# Substitutions in a nanobody against a Zetaproteobacteria toxin

The target is a toxin from Zetaproteobacteria, possibly a single domain of the full protein, and the binder is a 124-residue nanobody.

Target sequence: MNSFKLTAEAKTSLTNIARYTEQTWGKKQRNAYLKQLDDCFHLLGKHPTQGKERPEINPSLRSFAVGKHVVFYSEKPNMVIIVNILHQRMDFETKLSIIK

Starting nanobody: QVQLVESGGGLVQPGGSLRLSCAASGFTVSDYAMAWFRQAPGKEREGVSWLSALIDLATYVDSVKDRFTISRHNANNTVYLQMNMLKPEDTAIYYCAAVRSSLGAERASEFAYWGQGTQVTVSS

Here is the predicted structure of the unmutated complex.
């Protein structure tokens, strides 16, 4: 049983983060940063209430900061759904209401 | 119990193609970083191709770039390595490897599970 799953939007965001990190800092730093994000997903899957509630965006949405990004997720009965992963400087309400 | 079983190796002429399969049991391949390594006689095992967990981030060692393609097929829990334009220097035992939920695994020491290998021989 998986404790978390990523939406298509979250997978696209994660892929873009990996490409950007590799281009900017190289493969070793990309791998370290991706490991950070991966650890966060597992943490949220085990402890879904760790993140901050985001009712201003959606009543069921929570967020958790990792490095330069914020992981947005929602809870399901036996898992969390990673809705998206956005850079901390992005407009979260615009990005999340459009991506959905 | 986790198991990885490679198949699809064999003898092929230079310029030929082979498709290697890595059938996984005991885990879901999309939750694991998957990789192909190879070991030629008298050489250290080297990474060939990597597929990250969770996303389809594929990478390749320079010597096989544009000739080899790694892919994941979730319906049969299998990872493939399509090898085209094979050269004699591609001759090696090819190993499938896996590690849970790693987005950045690259070195052999980072992989927890290994298959027994499949021989690829490229000669005229």
């Amino acid at each position: 049983m998986n404790s978390f799953k990523l939406t298509a939007e979250a997978k696209t965001s994660l892929t873009n983060i990996a490409r950007y990190t590799e281009q900017t800092w190289g493969k070793k730093q990309r791998n370290a940063y991706l490991k950070q994000l991966d650890d966060c997903f597992h943490l949220l899957g085990k402890h879904p209430t760790q993140g901050k509630e985001r009712p201003e965006i959606n009543p069921s949405l929570r967020s958790f900061a990792v490095g330069k990004h914020v992981v947005f997720y929602s809870e399901k009965p036996n898992m969390v759904i990673i809705v998206n992963i956005l850079h901390q400087r992005m407009d979260f309400e615009t990005k999340l209401s459009i991506i959905k | 119990q986790v198991q990885l079983v490679e198949s699809g190796g064999g003898l092929v002429q230079p310029g030929g193609s082979l498709r290697l399969s890595c059938a996984a049991s005991g885990f879901t391949v999309s939750d694991y970083a998957m990789a192909w390594f190879r070991q030629a006689p008298g050489k250290e095992r080297e990474g060939v191709s990597w597929l990250s967990a969770l996303i389809d981030l594929a990478t390749y060692v320079d010597s096989v770039k544009d000739r080899f393609t790694i892919s994941r097929h979730n319906a049969n829990n299998t990872v493939y390595l399509q090898m085209n334009m094979l050269k004699p220097e591609d001759t090696a035992i090819y190993y499938c490897a896996a590690v849970r939920s790693s987005l950045g695994a690259e070195r052999a020491s980072e992989f927890a599970y290994w298959g027994q290998g499949t021989q690829v021989t490229v000669s005229s």

Numbering runs sequentially along each chain and follows no antibody scheme. The site combines the target's N-terminal loop and strand (M1 to L6) with two helical stretches, K11 to A18 and R30 to H42. At the start, the binder's CDR2 residues L54 and I55 pack against target F4 and L14, respectively, while L103 in CDR3 rests on target L14, L34 and D38.

All structures and outcomes here are computer predictions, with nothing measured. Each candidate is compared with the parent, the best design so far, and substitutions always refer to the binder.

## L54F

L54 packs against target F4. With phenylalanine there, the prediction is essentially unchanged, and the parent stays. The ring keeps F4 and reaches target L6 and K11, while binder L103 picks up target F41. The broader contact alone brings no evident advantage.

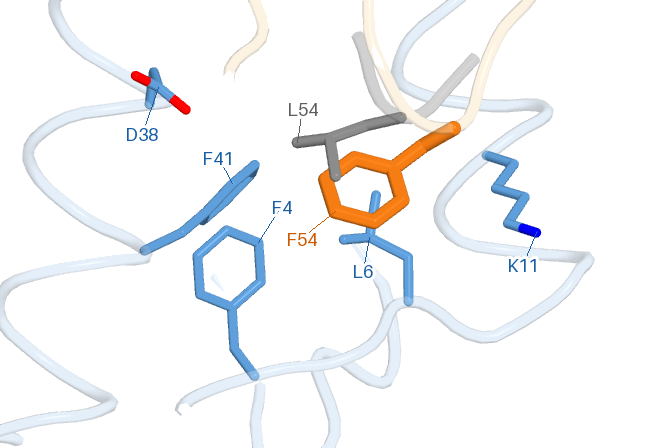
L54F beside target F4, L6 and K11, with the old side chain gray, the new one orange and target residues blue. The close-ups each come from a single predicted structure, whose polar contacts are dashed; a bond that most other predictions lack is treated as absent in the text.

## D31S+L103I

D31 in CDR1 has no steady target contact, whereas L103 lies against target L14, L34 and D38. The candidate comes out behind in the prediction and is dropped. It has no reliable pose. Isoleucine branches closer to the backbone and may fit leucine's place poorly, though D31S could also contribute.

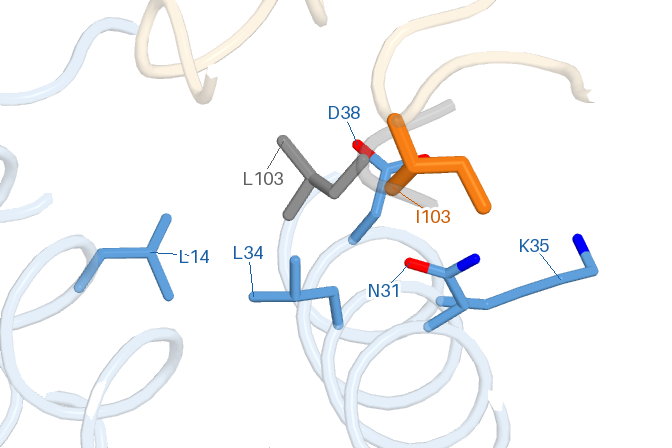
L103I near target L14, L34 and D38.

## L54F+G104T

L54 sits on target F4, and G104 in CDR3 only grazes target N31. The pair gives a predicted gain and becomes the parent. F54 packs on target F4 and L6, and T104 lightly touches N31 and K35. Since L54F alone made little difference, the gain probably involves threonine, by itself or together with the ring. Its contacts are too faint to explain this, but replacing glycine may steady the loop.

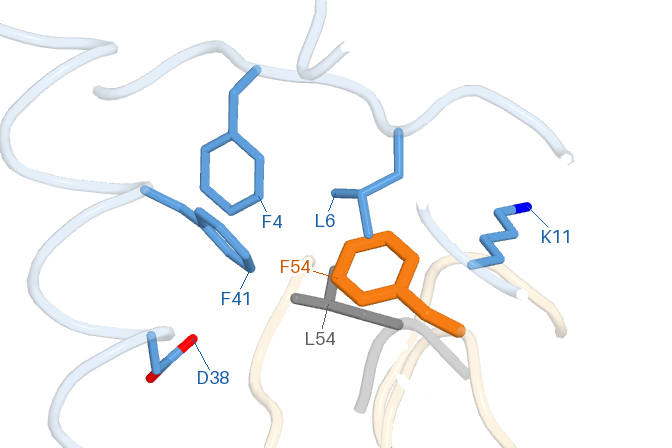
L54F with target F4, L6 and K11.

## L57Y

L57 in CDR2 packs against target R30. Tyrosine leaves the prediction about level and is not kept. It packs on target A18, R19 and R30 and hydrogen-bonds to E22 and R30. These exposed polar groups can already bond with water, which may explain why the new bonds add so little.

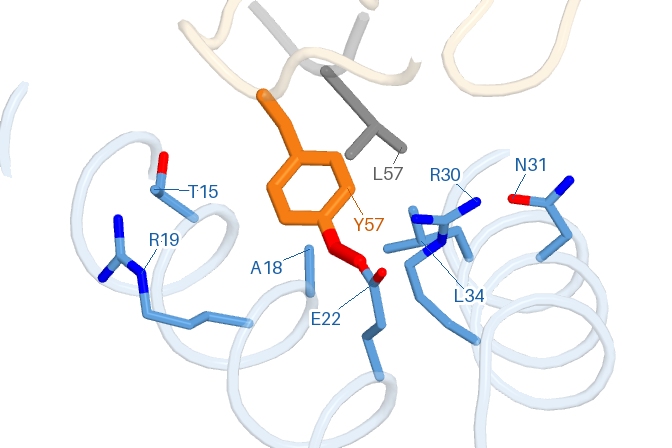
L57Y among target A18, R19, E22 and R30.

## L57Y+R100N

L57 again starts on target R30, and R100 in CDR3 hydrogen-bonds to the backbone of target N2. This candidate roughly ties with the parent, which is retained. Y57 packs on target A18, R19, E22 and R30, bonding to E22, and N100 makes its own hydrogen bond to N2. A like-charge approach between binder K65 and target K27 disappears. Arginine seems dispensable at position 100 in this setting.

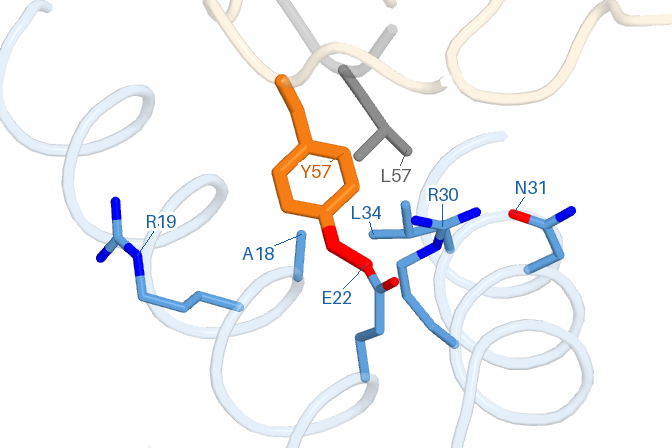
L57Y with target A18, R19, E22 and R30.

## I55W

I55 packs against target L14 and T15. Tryptophan brings a large predicted loss, with no dependable pose, and is discarded. As the only substitution, it accounts for the result. The likely reason is that its bulky ring cannot fit where isoleucine lies against the helix.

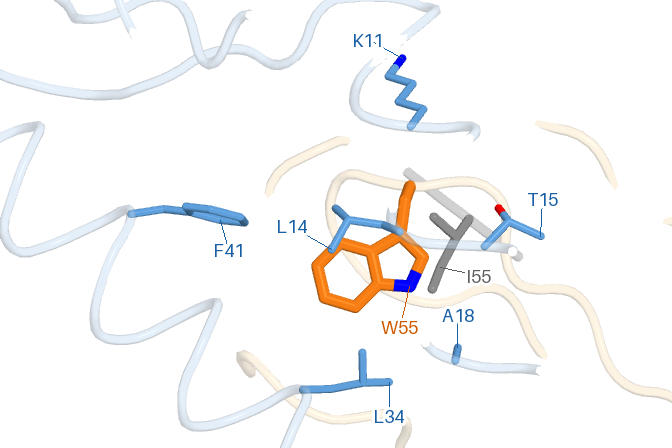
I55W near target K11, L14 and T15.

## T59Q+S102R

T59 in CDR2 makes no lasting target contact, and S102 in CDR3 just brushes target D38. The candidate comes out ahead in the prediction, and both substitutions are carried forward. Q59 hydrogen-bonds to target N31, while R102 forms a salt bridge with D38 and packs on H42. Binder S101 and L103 also gain backbone hydrogen bonds to target H42 and D38, respectively. The longer side chains appear to reach complementary partners, with arginine suiting the acidic patch, but their contributions cannot be separated.

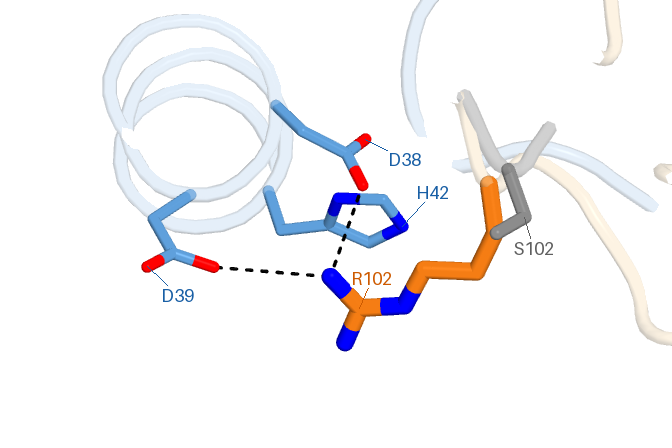
S102R beside target D38, D39 and H42.

## F54W+L57F

F54 rests on target F4, and L57 on target R30. The result is a predicted loss, so the parent stands. W54 covers target F4, L6 and K11, F57 covers A18, R30 and L34, and binder L103 adds target L34. These wider contacts do not explain the loss, and neither ring can be singled out.

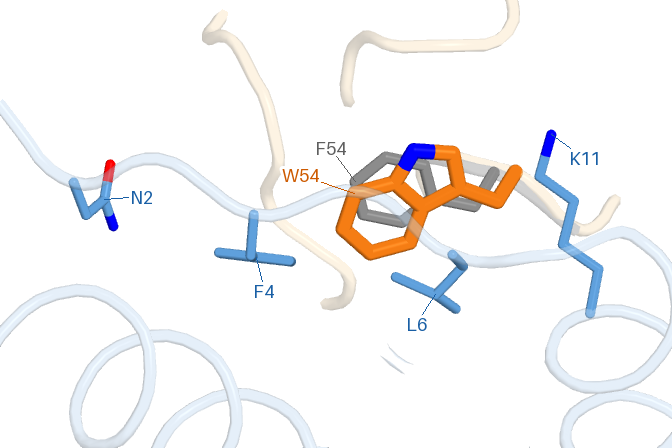
F54W with target F4, L6 and K11.

## F54H+T104W

In the parent, F54 packs on target F4, and T104 on target L34 and K35. The prediction hardly moves, and neither substitution is adopted. H54 packs on target L6 instead, while W104 packs against and hydrogen-bonds to N31. Binder L57, Q59 and L103 gain packing on target A18, K27 and L34, respectively. R102 loses target H42, and binder K65 no longer approaches target K27. Both positions may be tolerant, or the changes may offset one another.

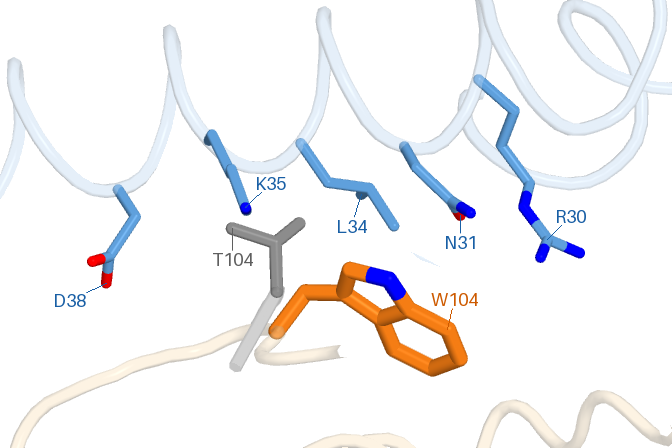
T104W near target N31, L34 and K35.

## R100K

R100 now has only a glancing contact with target M1. Lysine gives neither a predicted gain nor a loss, so arginine remains. K100 grazes target H42, and binder L103 adds packing on target L34. Keeping the charge at a position so little engaged plausibly changes little.

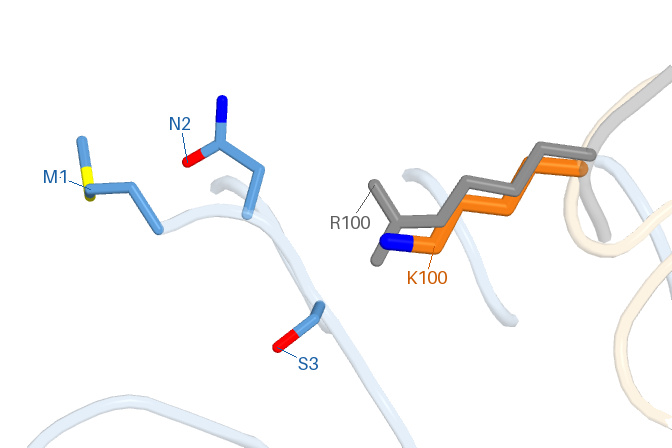
R100K near target M1, N2 and S3.

## L57G+R100N

L57 packs on target R30, and R100 skims target M1. The candidate falls far behind in the prediction and is set aside. G57 scarcely reaches R30, N100 has no steady contact, and the pose shifts. Binder F54 moves from target F4 to L14, I55 trades K11 for A18 and L34, and Q59 loses its bond to N31. R100N was tolerated alongside L57Y in an earlier parent, so suspicion falls on glycine, which removes a supporting side chain and may loosen CDR2.

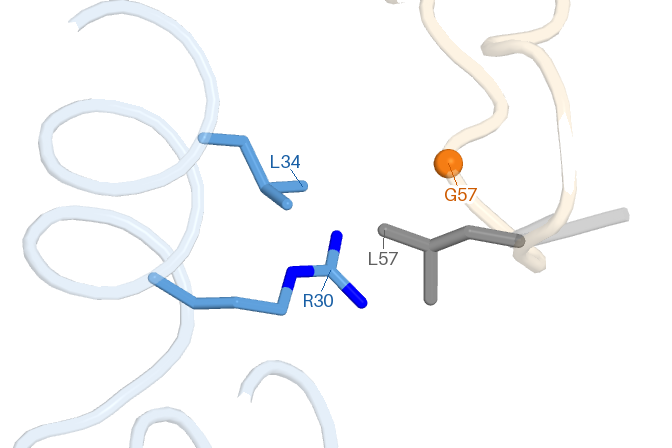
L57G beside target R30 and L34.

## D31Y+L103N

D31 still lacks a steady partner, while L103 packs on target L14, D38 and F41 and bonds to D38 through its backbone. A large predicted loss follows, and the parent is unchanged. No convincing pose emerges. A polar amide is probably a poor match for the hydrophobic surface of L14 and F41, although D31Y may share responsibility.

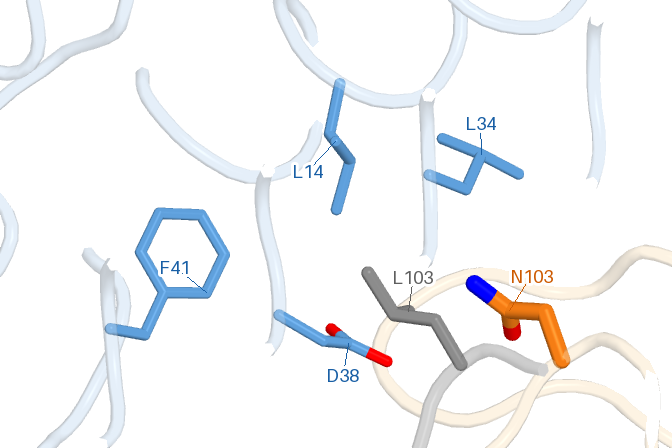
L103N near target L14, D38 and F41.

## L57Q+R102Y

L57 lies against target R30, and R102 pairs with target D38 and packs on H42. This candidate comes out far behind in the prediction and is not kept. Its placement on the target is uncertain. Tyrosine cannot form the salt bridge and glutamine is more polar than leucine, so either change could matter.

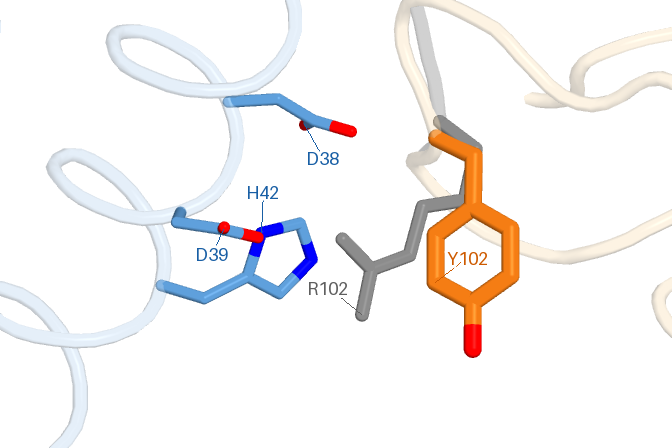
R102Y, laid onto the parent's pose, with target D38, D39 and H42.

## R100E+L103F

R100 makes slight contact with target M1, and L103 sits on target L14, D38 and F41. The predicted loss is large, leaving the parent in place. E100 finds no steady partner. F103 packs on target L34, D38 and F41 but lacks leucine's L14 contact and backbone bond to D38. Binder I55 also loses target K11, and S101 its backbone bond to target H42. The ring may unseat CDR3, though the charge reversal at position 100 could contribute too.

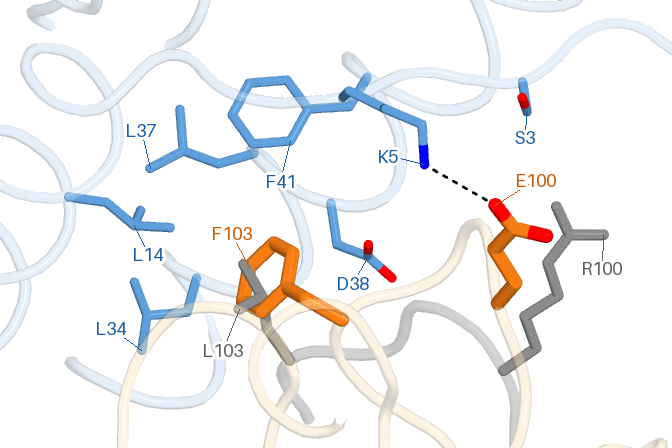
L103F and R100E with target S3, K5, L14, L34, D38 and F41.

## F54Y+R102T

F54 packs on target F4, while R102 engages target D38 and H42. The pair comes out behind in the prediction and is dropped. Y54 keeps F4 and adds L6, but T102 only brushes D38. The missing salt bridge and H42 packing are the likelier cause, although tyrosine is not tested alone.

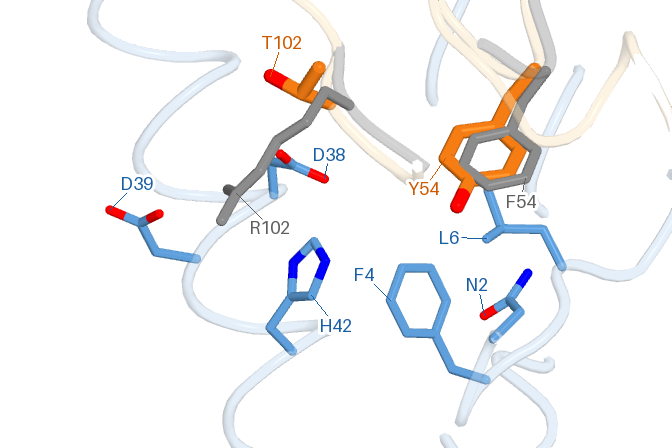
F54Y and R102T with target F4, L6, D38 and H42.

## V99A

V99 in CDR3 has no steady contact with the target. Alanine yields a predicted gain, and this candidate becomes the parent. A99 has no steady contact either, but binder D31 gains a backbone hydrogen bond to target N2, Y32 packs on N2, and F54 adds target K5. T104 loses its packing on target L34. The effect seems indirect: a smaller side chain may let CDR1 and CDR3 settle against the target's N-terminus.

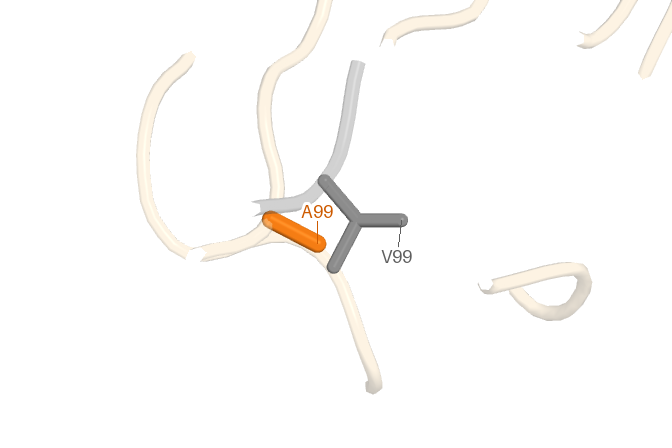
V99A, with no target residue close enough to be drawn.

## The final design and the target's preferences

The best design carries L54F+T59Q+V99A+S102R+G104T. It comes out far ahead of the start in the prediction, and its modelled interface is moderately confident.

Final nanobody: QVQLVESGGGLVQPGGSLRLSCAASGFTVSDYAMAWFRQAPGKEREGVSWLSAFIDLAQYVDSVKDRFTISRHNANNTVYLQMNMLKPEDTAIYYCAAARSRLTAERASEFAYWGQGTQVTVSS

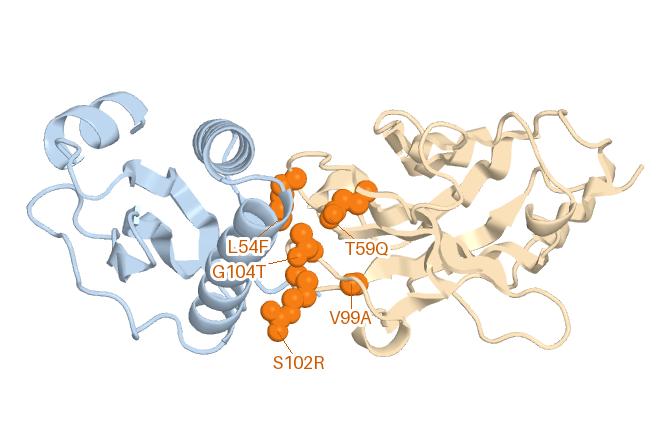
The final complex, with the target pale blue, the binder pale orange and side chains that differ from the start as orange spheres.

The predictions favor a hydrophobic center with closely fitting side chains. Binder I55 packs on target K11 and L14, and L103 on L14 and D38. Every candidate replacing either fell behind, although the changes at 103 always had a partner. F54 covers target F4, K5, L6 and K11, but an aromatic ring there is no clear advantage alone. Position 57 appears to need a side chain against target R30, with leucine and tyrosine about equal.

Around this center, the predictions favor complementary polar groups. Binder R102 forms salt bridges with target D38 and D39 and packs on H42, despite the nearby positive charge of K35. The backbone of L103 bonds to target D38, as does T104, and Q59 bonds to N31. S101 bonds to target N2, S3 and H42, while D31 pairs with K5 and joins Y32 at N2. Position 99 does better with alanine than valine, and position 100 accepts lysine as readily as arginine.

The predictions argue most directly against tryptophan at 55. On the evidence of paired substitutions, they also discourage glycine at 57, replacing leucine at 103 and giving up the positive charge at 102. Larger rings at 54 and 57 add contacts without by themselves producing a predicted gain, so fit and charge pairing look like better guides than bulk.